# Residue replacements in a nanobody against a Campylobacter Mop domain-containing protein

The target was a Mop domain-containing protein from Campylobacter.

Target sequence: MNRILAKVVKIQENGALHKVNFSSQIGNLSLVSLDLNLKIDQEVTLGFKSSAVAIGRLNDDMLSYSNQIKVKIRSIEKGQILTKVVASVNQEFITSIITTDSANRLNLKVEENAVFLIKATDVFVVSYD

Starting nanobody, numbered sequentially along the chain: QVQLQESGGGLVQPGSSLRLSCAASGFDFDKYEMHWVRQAPGKGPEWVSSIISDGGLSNYATSVKGRFSISRDNPSKTLYLQMNSLRPEDSAVYYCARDSLFEDYVYPFDFAYRGQGTQVTVSS

The two are predicted to dock like this:
Amino acid sequence: MNRILAKVVKIQENGALHKVNFSSQIGNLSLVSLDLNLKIDQEVTLGFKSSAVAIGRLNDDMLSYSNQIKVKIRSIEKGQILTKVVASVNQEFITSIITTDSANRLNLKVEENAVFLIKATDVFVVSYD
Amino acid sequence: QVQLQESGGGLVQPGSSLRLSCAASGFDFDKYEMHWVRQAPGKGPEWVSSIISDGGLSNYATSVKGRFSISRDNPSKTLYLQMNSLRPEDSAVYYCARDSLFEDYVYPFDFAYRGQGTQVTVSS
């Protein structure tokens, strides 16, 4: 599970459905959820599962992921079926878990720049304040 | 047989500092991200901070950022939490936890490998 400190910068509402934009140390983030009680400038902890983080290349931004985070790969731990990739953005880190076949196909290397991809519907608020 | 043992808690006044330690054994400590989690009476567990396996990067919860500092010493297999400017709301049992490689799918913070905890009480 990834946990990132973020600040609310924009809120869009349509009935109970909320789309919220945040600033953070890992860049701009967004989520879509029901019945949020947030206000502009509120600081929150955002969460998203490591298994919900896809990995792409820097030059492939024509994807439906709302959260496209430019990262530097810090470690790659290949298991038989699954691979854990840990990457940095500024002073923070985020983790992705992908299949080992996908890691091999992407030919990921430590210190390489990549893009971590998370759908807005896969991001949630862990705690207020 | 993963073993984690927290220490360094105590009763202190508001504004004080404490340094928590976590001694680790039974696994390759330098291969895992590590976490601090706390639990106050009548509340669910609250994530505090995480640190990358090499110690170079850390993430913090909103409530502690700027006051707490997580660190690790891989040769001695020890995780630390430096807690400064302590407040009454920081009173809790503090646990260190090893990151699970694949199995942390429960939405509340549910770390499979944690110690017994150390009590921190901040009161005037």

The structures and binding effects described here are all computed estimates that only experiments could confirm.

## Trial 1: L101Q

Replacing L101 in the binder's CDR3 with glutamine was predicted to boost binding. Leucine had rested against target K84. Glutamine kept that contact and added a hydrogen bond to target E77, while binder F102 gained packing against target T83 and K84. A polar amide probably suited these charged surroundings better than a hydrocarbon did. L101Q was carried forward.

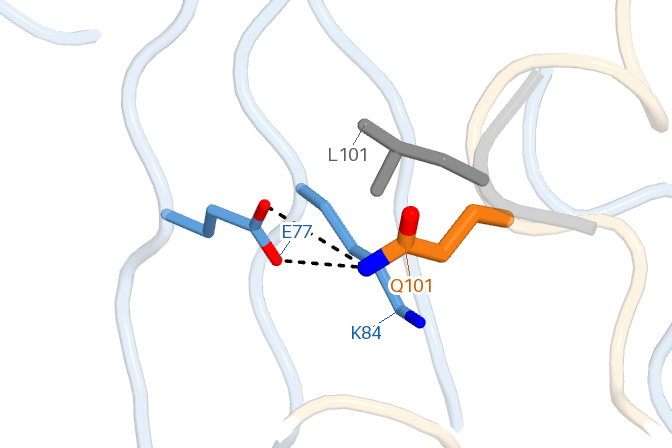
L101Q beside target E77 and K84, with the old side chain gray, the new one orange and target residues blue. Here and below, any dashes link polar atoms that lie close in one sampled model; the description keeps to bonds found in a majority of the models.

## Trial 2: I52K

Predicted affinity was far lower with I52K in CDR2. Isoleucine had lain against target V86 and F93, whereas the lysine variant could not be placed reliably. The likely problem was a charge on a nonpolar patch, where it would shed water with little in return.

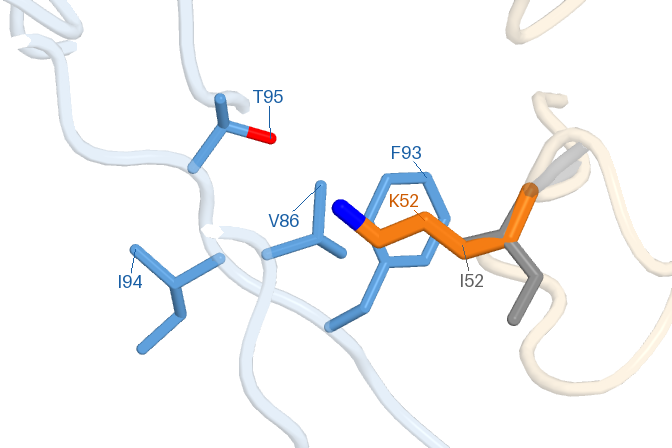
I52K overlaid on the earlier pose, near target V86, F93, I94 and T95.

## Trial 3: K31D and Y105P

Together, K31D in CDR1 and Y105P in CDR3 were expected to reduce affinity sharply. Binder K31 had only grazed target E77, while Y105 had leaned on target S51 and L82. No dependable binding arrangement emerged. Aspartate might have repelled E77, and proline might have distorted the loop, but the pairing left the cause open.

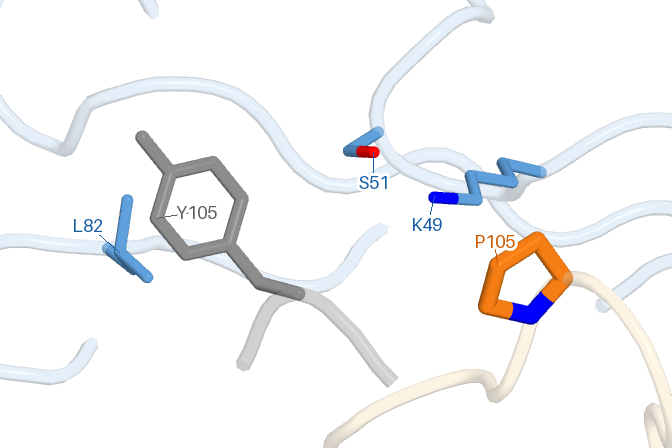
Y105P overlaid on the earlier pose, near target K49, S51 and L82.

## Trial 4: S53G and Y105A

Combining S53G in CDR2 with Y105A was predicted to diminish binding greatly. Binder S53 had no consistent target partner, but alanine removed the Y105 ring that had met target S51 and L82. The variant's position was uncertain. This second setback involving Y105 suggested that the tyrosine mattered, although it was never replaced alone and glycine could have loosened CDR2.

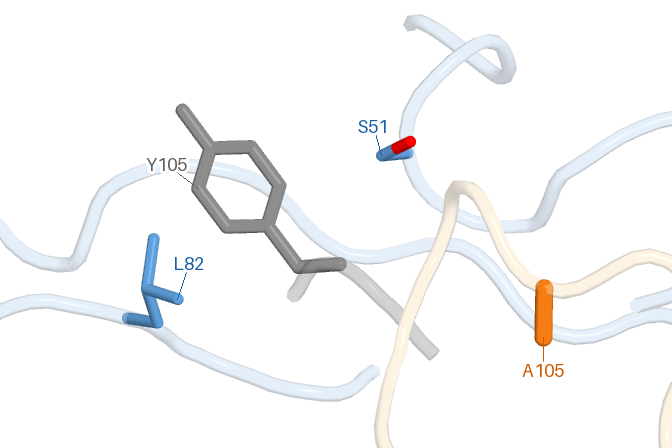
Y105A overlaid on the earlier pose, near target S51 and L82.

## Trial 5: L57Q

The CDR2 replacement L57Q left predicted affinity much lower. Leucine had nestled among target R74, S88, Q91 and F93, and glutamine yielded no convincing complex. Despite the polar neighbors, this position seemed to need a nonpolar side chain, perhaps to cover the F93 ring and the carbon stems around it.

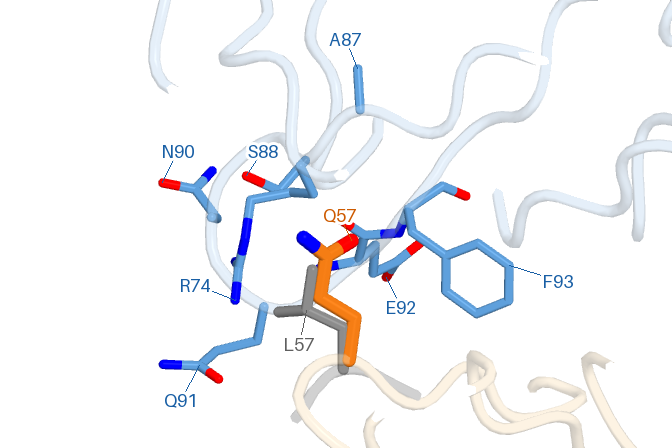
L57Q overlaid on the earlier pose, near target R74, S88, Q91 and F93.

## Trial 6: I51Y and F102I

Pairing I51Y in CDR2 with F102I in CDR3 was expected to reduce affinity. Binder F102 had spanned target L82, T83, K84 and I97, but isoleucine reached only L82. Binder I51 had brushed target F93, and tyrosine made no lasting contact.

The binder also shifted. Its S53 gained a hydrogen bond to target E77, among other new contacts, but its E33 and S50 came away from target F93. Either the smaller side chain at 102 or the extra bulk at 51 could have been responsible.

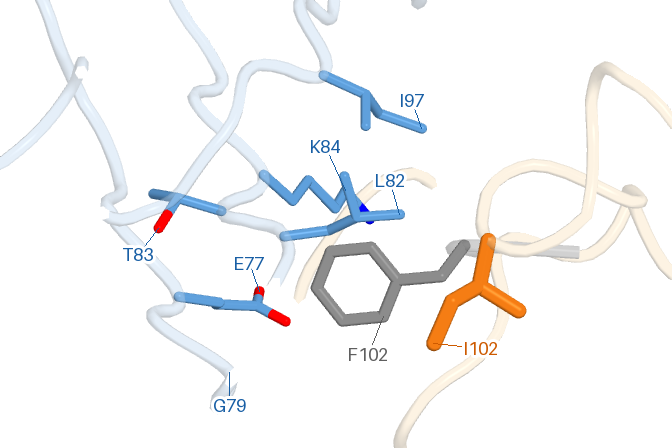
F102I with target L82, T83, K84 and I97.

## Trial 7: D99L

D99L in CDR3 was predicted to diminish binding severely. Aspartate had formed a salt bridge with target K84, and the leucine variant had no well-defined placement. Putting a greasy side chain beside the lysine's charge was a plausible cause, beyond simply removing the bridge.

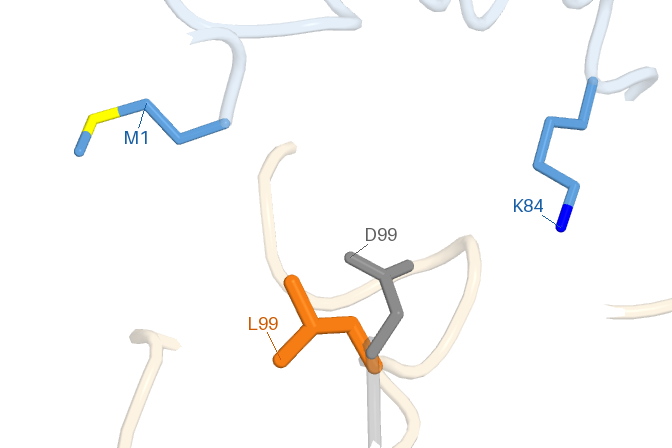
D99L with target M1 and K84.

## Trial 8: Q101N

Predicted affinity was essentially unchanged by Q101N. The shorter amide lost glutamine's contacts with target E77 and K84 and only skimmed target I97. The salt bridge from binder D99 to K84 also disappeared. Neither that bridge nor the E77 hydrogen bond therefore looked indispensable, and polarity at 101 may have mattered more than a particular bond. The running best kept Q101.

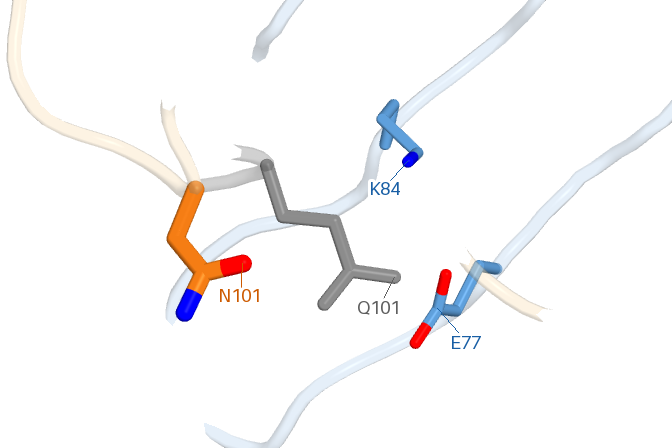
Q101N with target E77 and K84.

## Trial 9: S50Y

Introducing S50Y into the binder's CDR2 was expected to reduce affinity substantially. The small serine had fitted against target F93, while the tyrosine variant could not be positioned with confidence. There was probably too little room for another ring.

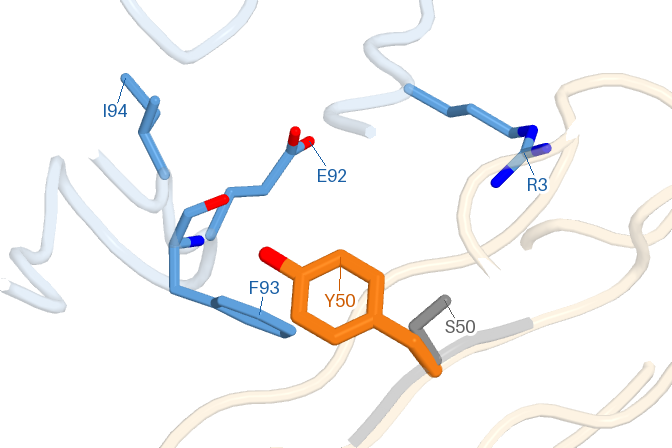
Binder S50Y overlaid on the earlier pose, near target R3, E92, F93 and I94.

## Trial 10: Y107N and A112P

With Y107N and A112P in CDR3, predicted affinity was higher. Neither position consistently touched the target before or after. Elsewhere, binder Q101 gained packing against target E77, and binder D104 against target K49 and S50, while binder Y105 lost its packing with target S51. The pair may have reshaped or stiffened the loop, since proline restricts the backbone, but neither could be credited alone. Both entered the running best.

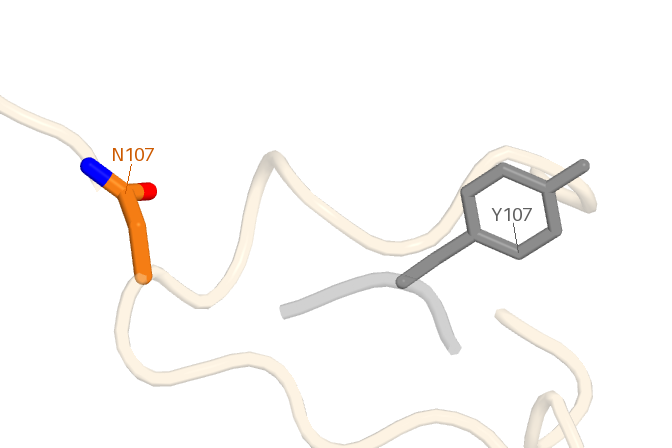
Y107N with the old binder overlaid on the new pose and no target residue close enough to draw.

## Trial 11: D104T

The CDR3 replacement D104T made little difference to predicted binding. Aspartate had hydrogen-bonded to the backbones of target M1, S50 and S51 and to those serines' side chains. Threonine scarcely reached target K49, though binder F102 gained contact with target I97. The network may have contributed little overall, because such bonds must repay the cost of removing water from a charge. D104 stayed.

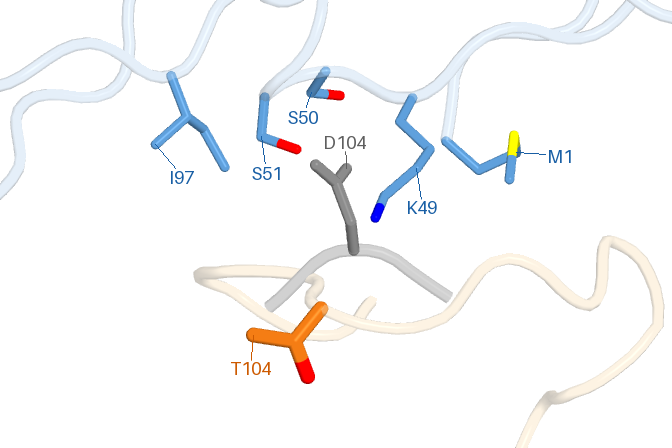
D104T with target M1, K49, S50 and S51.

## Trial 12: F109M

F109M in CDR3 was expected to enhance affinity. F109 had touched target R3 and V126 in the starting design, but it had no persistent contact in the running best, and neither did methionine. The backbone of binder S100 gained a hydrogen bond to target K84, suggesting that the more flexible side chain let the loop settle differently. F109M was retained.

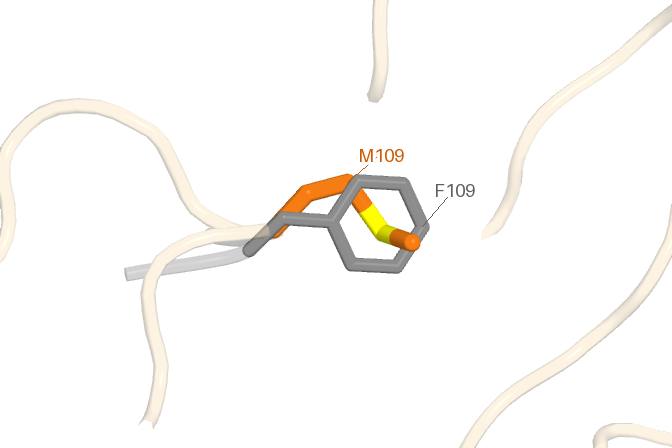
F109M, with no target residue close enough to draw.

## Trial 13: Q101W and D104W

The double replacement Q101W and D104W gave far lower predicted affinity. Binder W101 lay against target E77, L82 and K84, and W104 against target S51 and L82. The old side chains' hydrogen bonds vanished, as did the polar links from binder D99 and S100 to K84. Since smaller replacements had been tolerated at both positions, added bulk seemed a likelier cause than lost bonds alone, though either tryptophan could have been responsible.

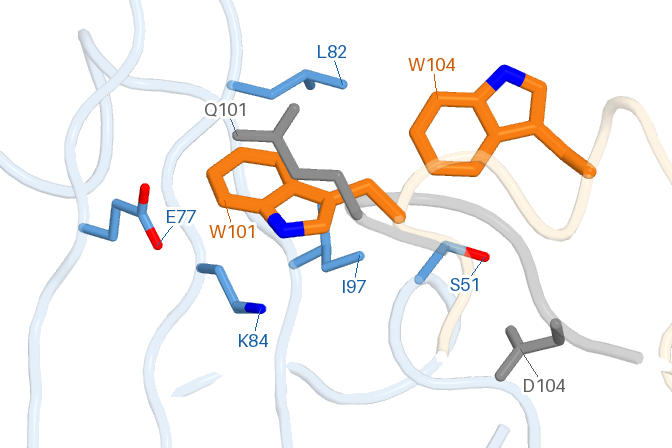
Q101W and D104W near target S51, E77, L82 and K84, with the old binder overlaid on the new pose.

## Trial 14: I52E and L57I

Binding was predicted to diminish steeply with I52E and L57I in CDR2. Binder I52 had contacted target R74 and F93, and L57 had contacted target S88, Q91 and F93. No reliable complex emerged. As with I52K, a charge beside F93 was a reasonable suspect, although the altered branching at 57 could also have contributed.

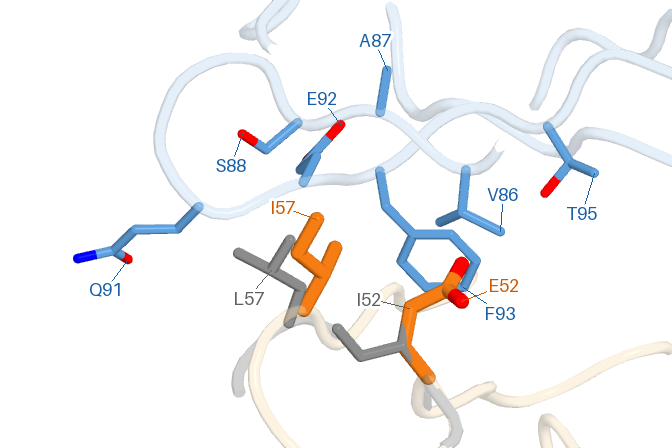
I52E and L57I overlaid on the earlier pose, near target V86, S88, Q91 and F93.

## Trial 15: F102L

On its own, F102L was expected to reduce affinity. Phenylalanine had covered target G79, L82, T83 and K84, whereas leucine met L82 and I97. Binder S100 also lost its backbone hydrogen bond to K84. In keeping with the F102I variant, this surface appeared to prefer a broad aromatic ring to a smaller aliphatic group. F102 stayed.

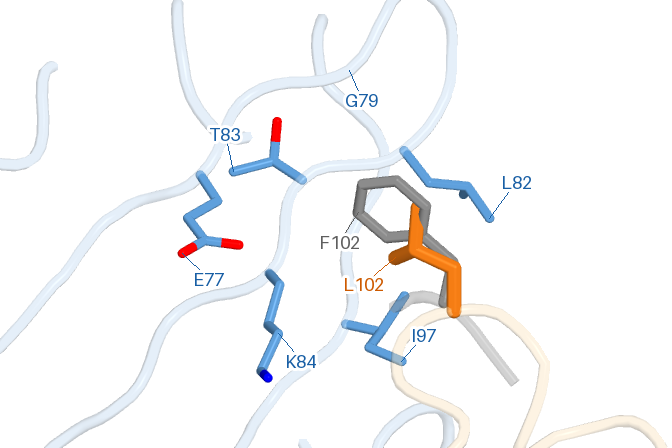
F102L with target G79, L82, T83, K84 and I97.

## The final design and the target's preferences

The best design carried L101Q, Y107N, F109M and A112P. Its predicted affinity was much higher than the starting design's, and its interface was modelled with moderate confidence.

Final sequence: QVQLQESGGGLVQPGSSLRLSCAASGFDFDKYEMHWVRQAPGKGPEWVSSIISDGGLSNYATSVKGRFSISRDNPSKTLYLQMNSLRPEDSAVYYCARDSQFEDYVNPMDFPYRGQGTQVTVSS

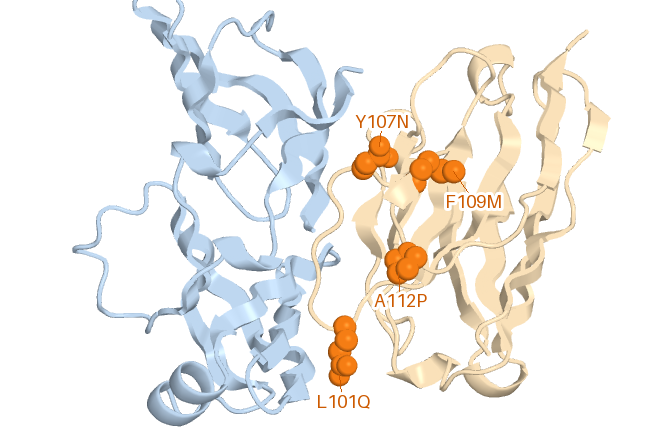
The final complex, with the target pale blue, the binder pale orange and side chains that differ from the start as orange spheres.

Around target F93, the predictions favored a close fit from CDR2: nonpolar side chains at binder positions 52 and 57, and a small one at 50. Binder E33 and N59 also met F93, and framework W47 rested against target R3 and T45, but these positions went untested.

Around target E77 and K84, the predictions favored an acidic residue at binder position 99 and an amide at 101, with phenylalanine at 102 covering the strand from target L82 to K84. Binder position 104 accepted aspartate or threonine, and Y105 looked worth keeping, on evidence from paired replacements only. CDR3 positions without direct contacts also offered predicted gains, through M109 and through N107 with P112.

The predictions argued against a charge at binder position 52, glutamine at 57, a large ring at 50, leucine at 99, smaller aliphatic side chains at 102, and tryptophans together at 101 and 104.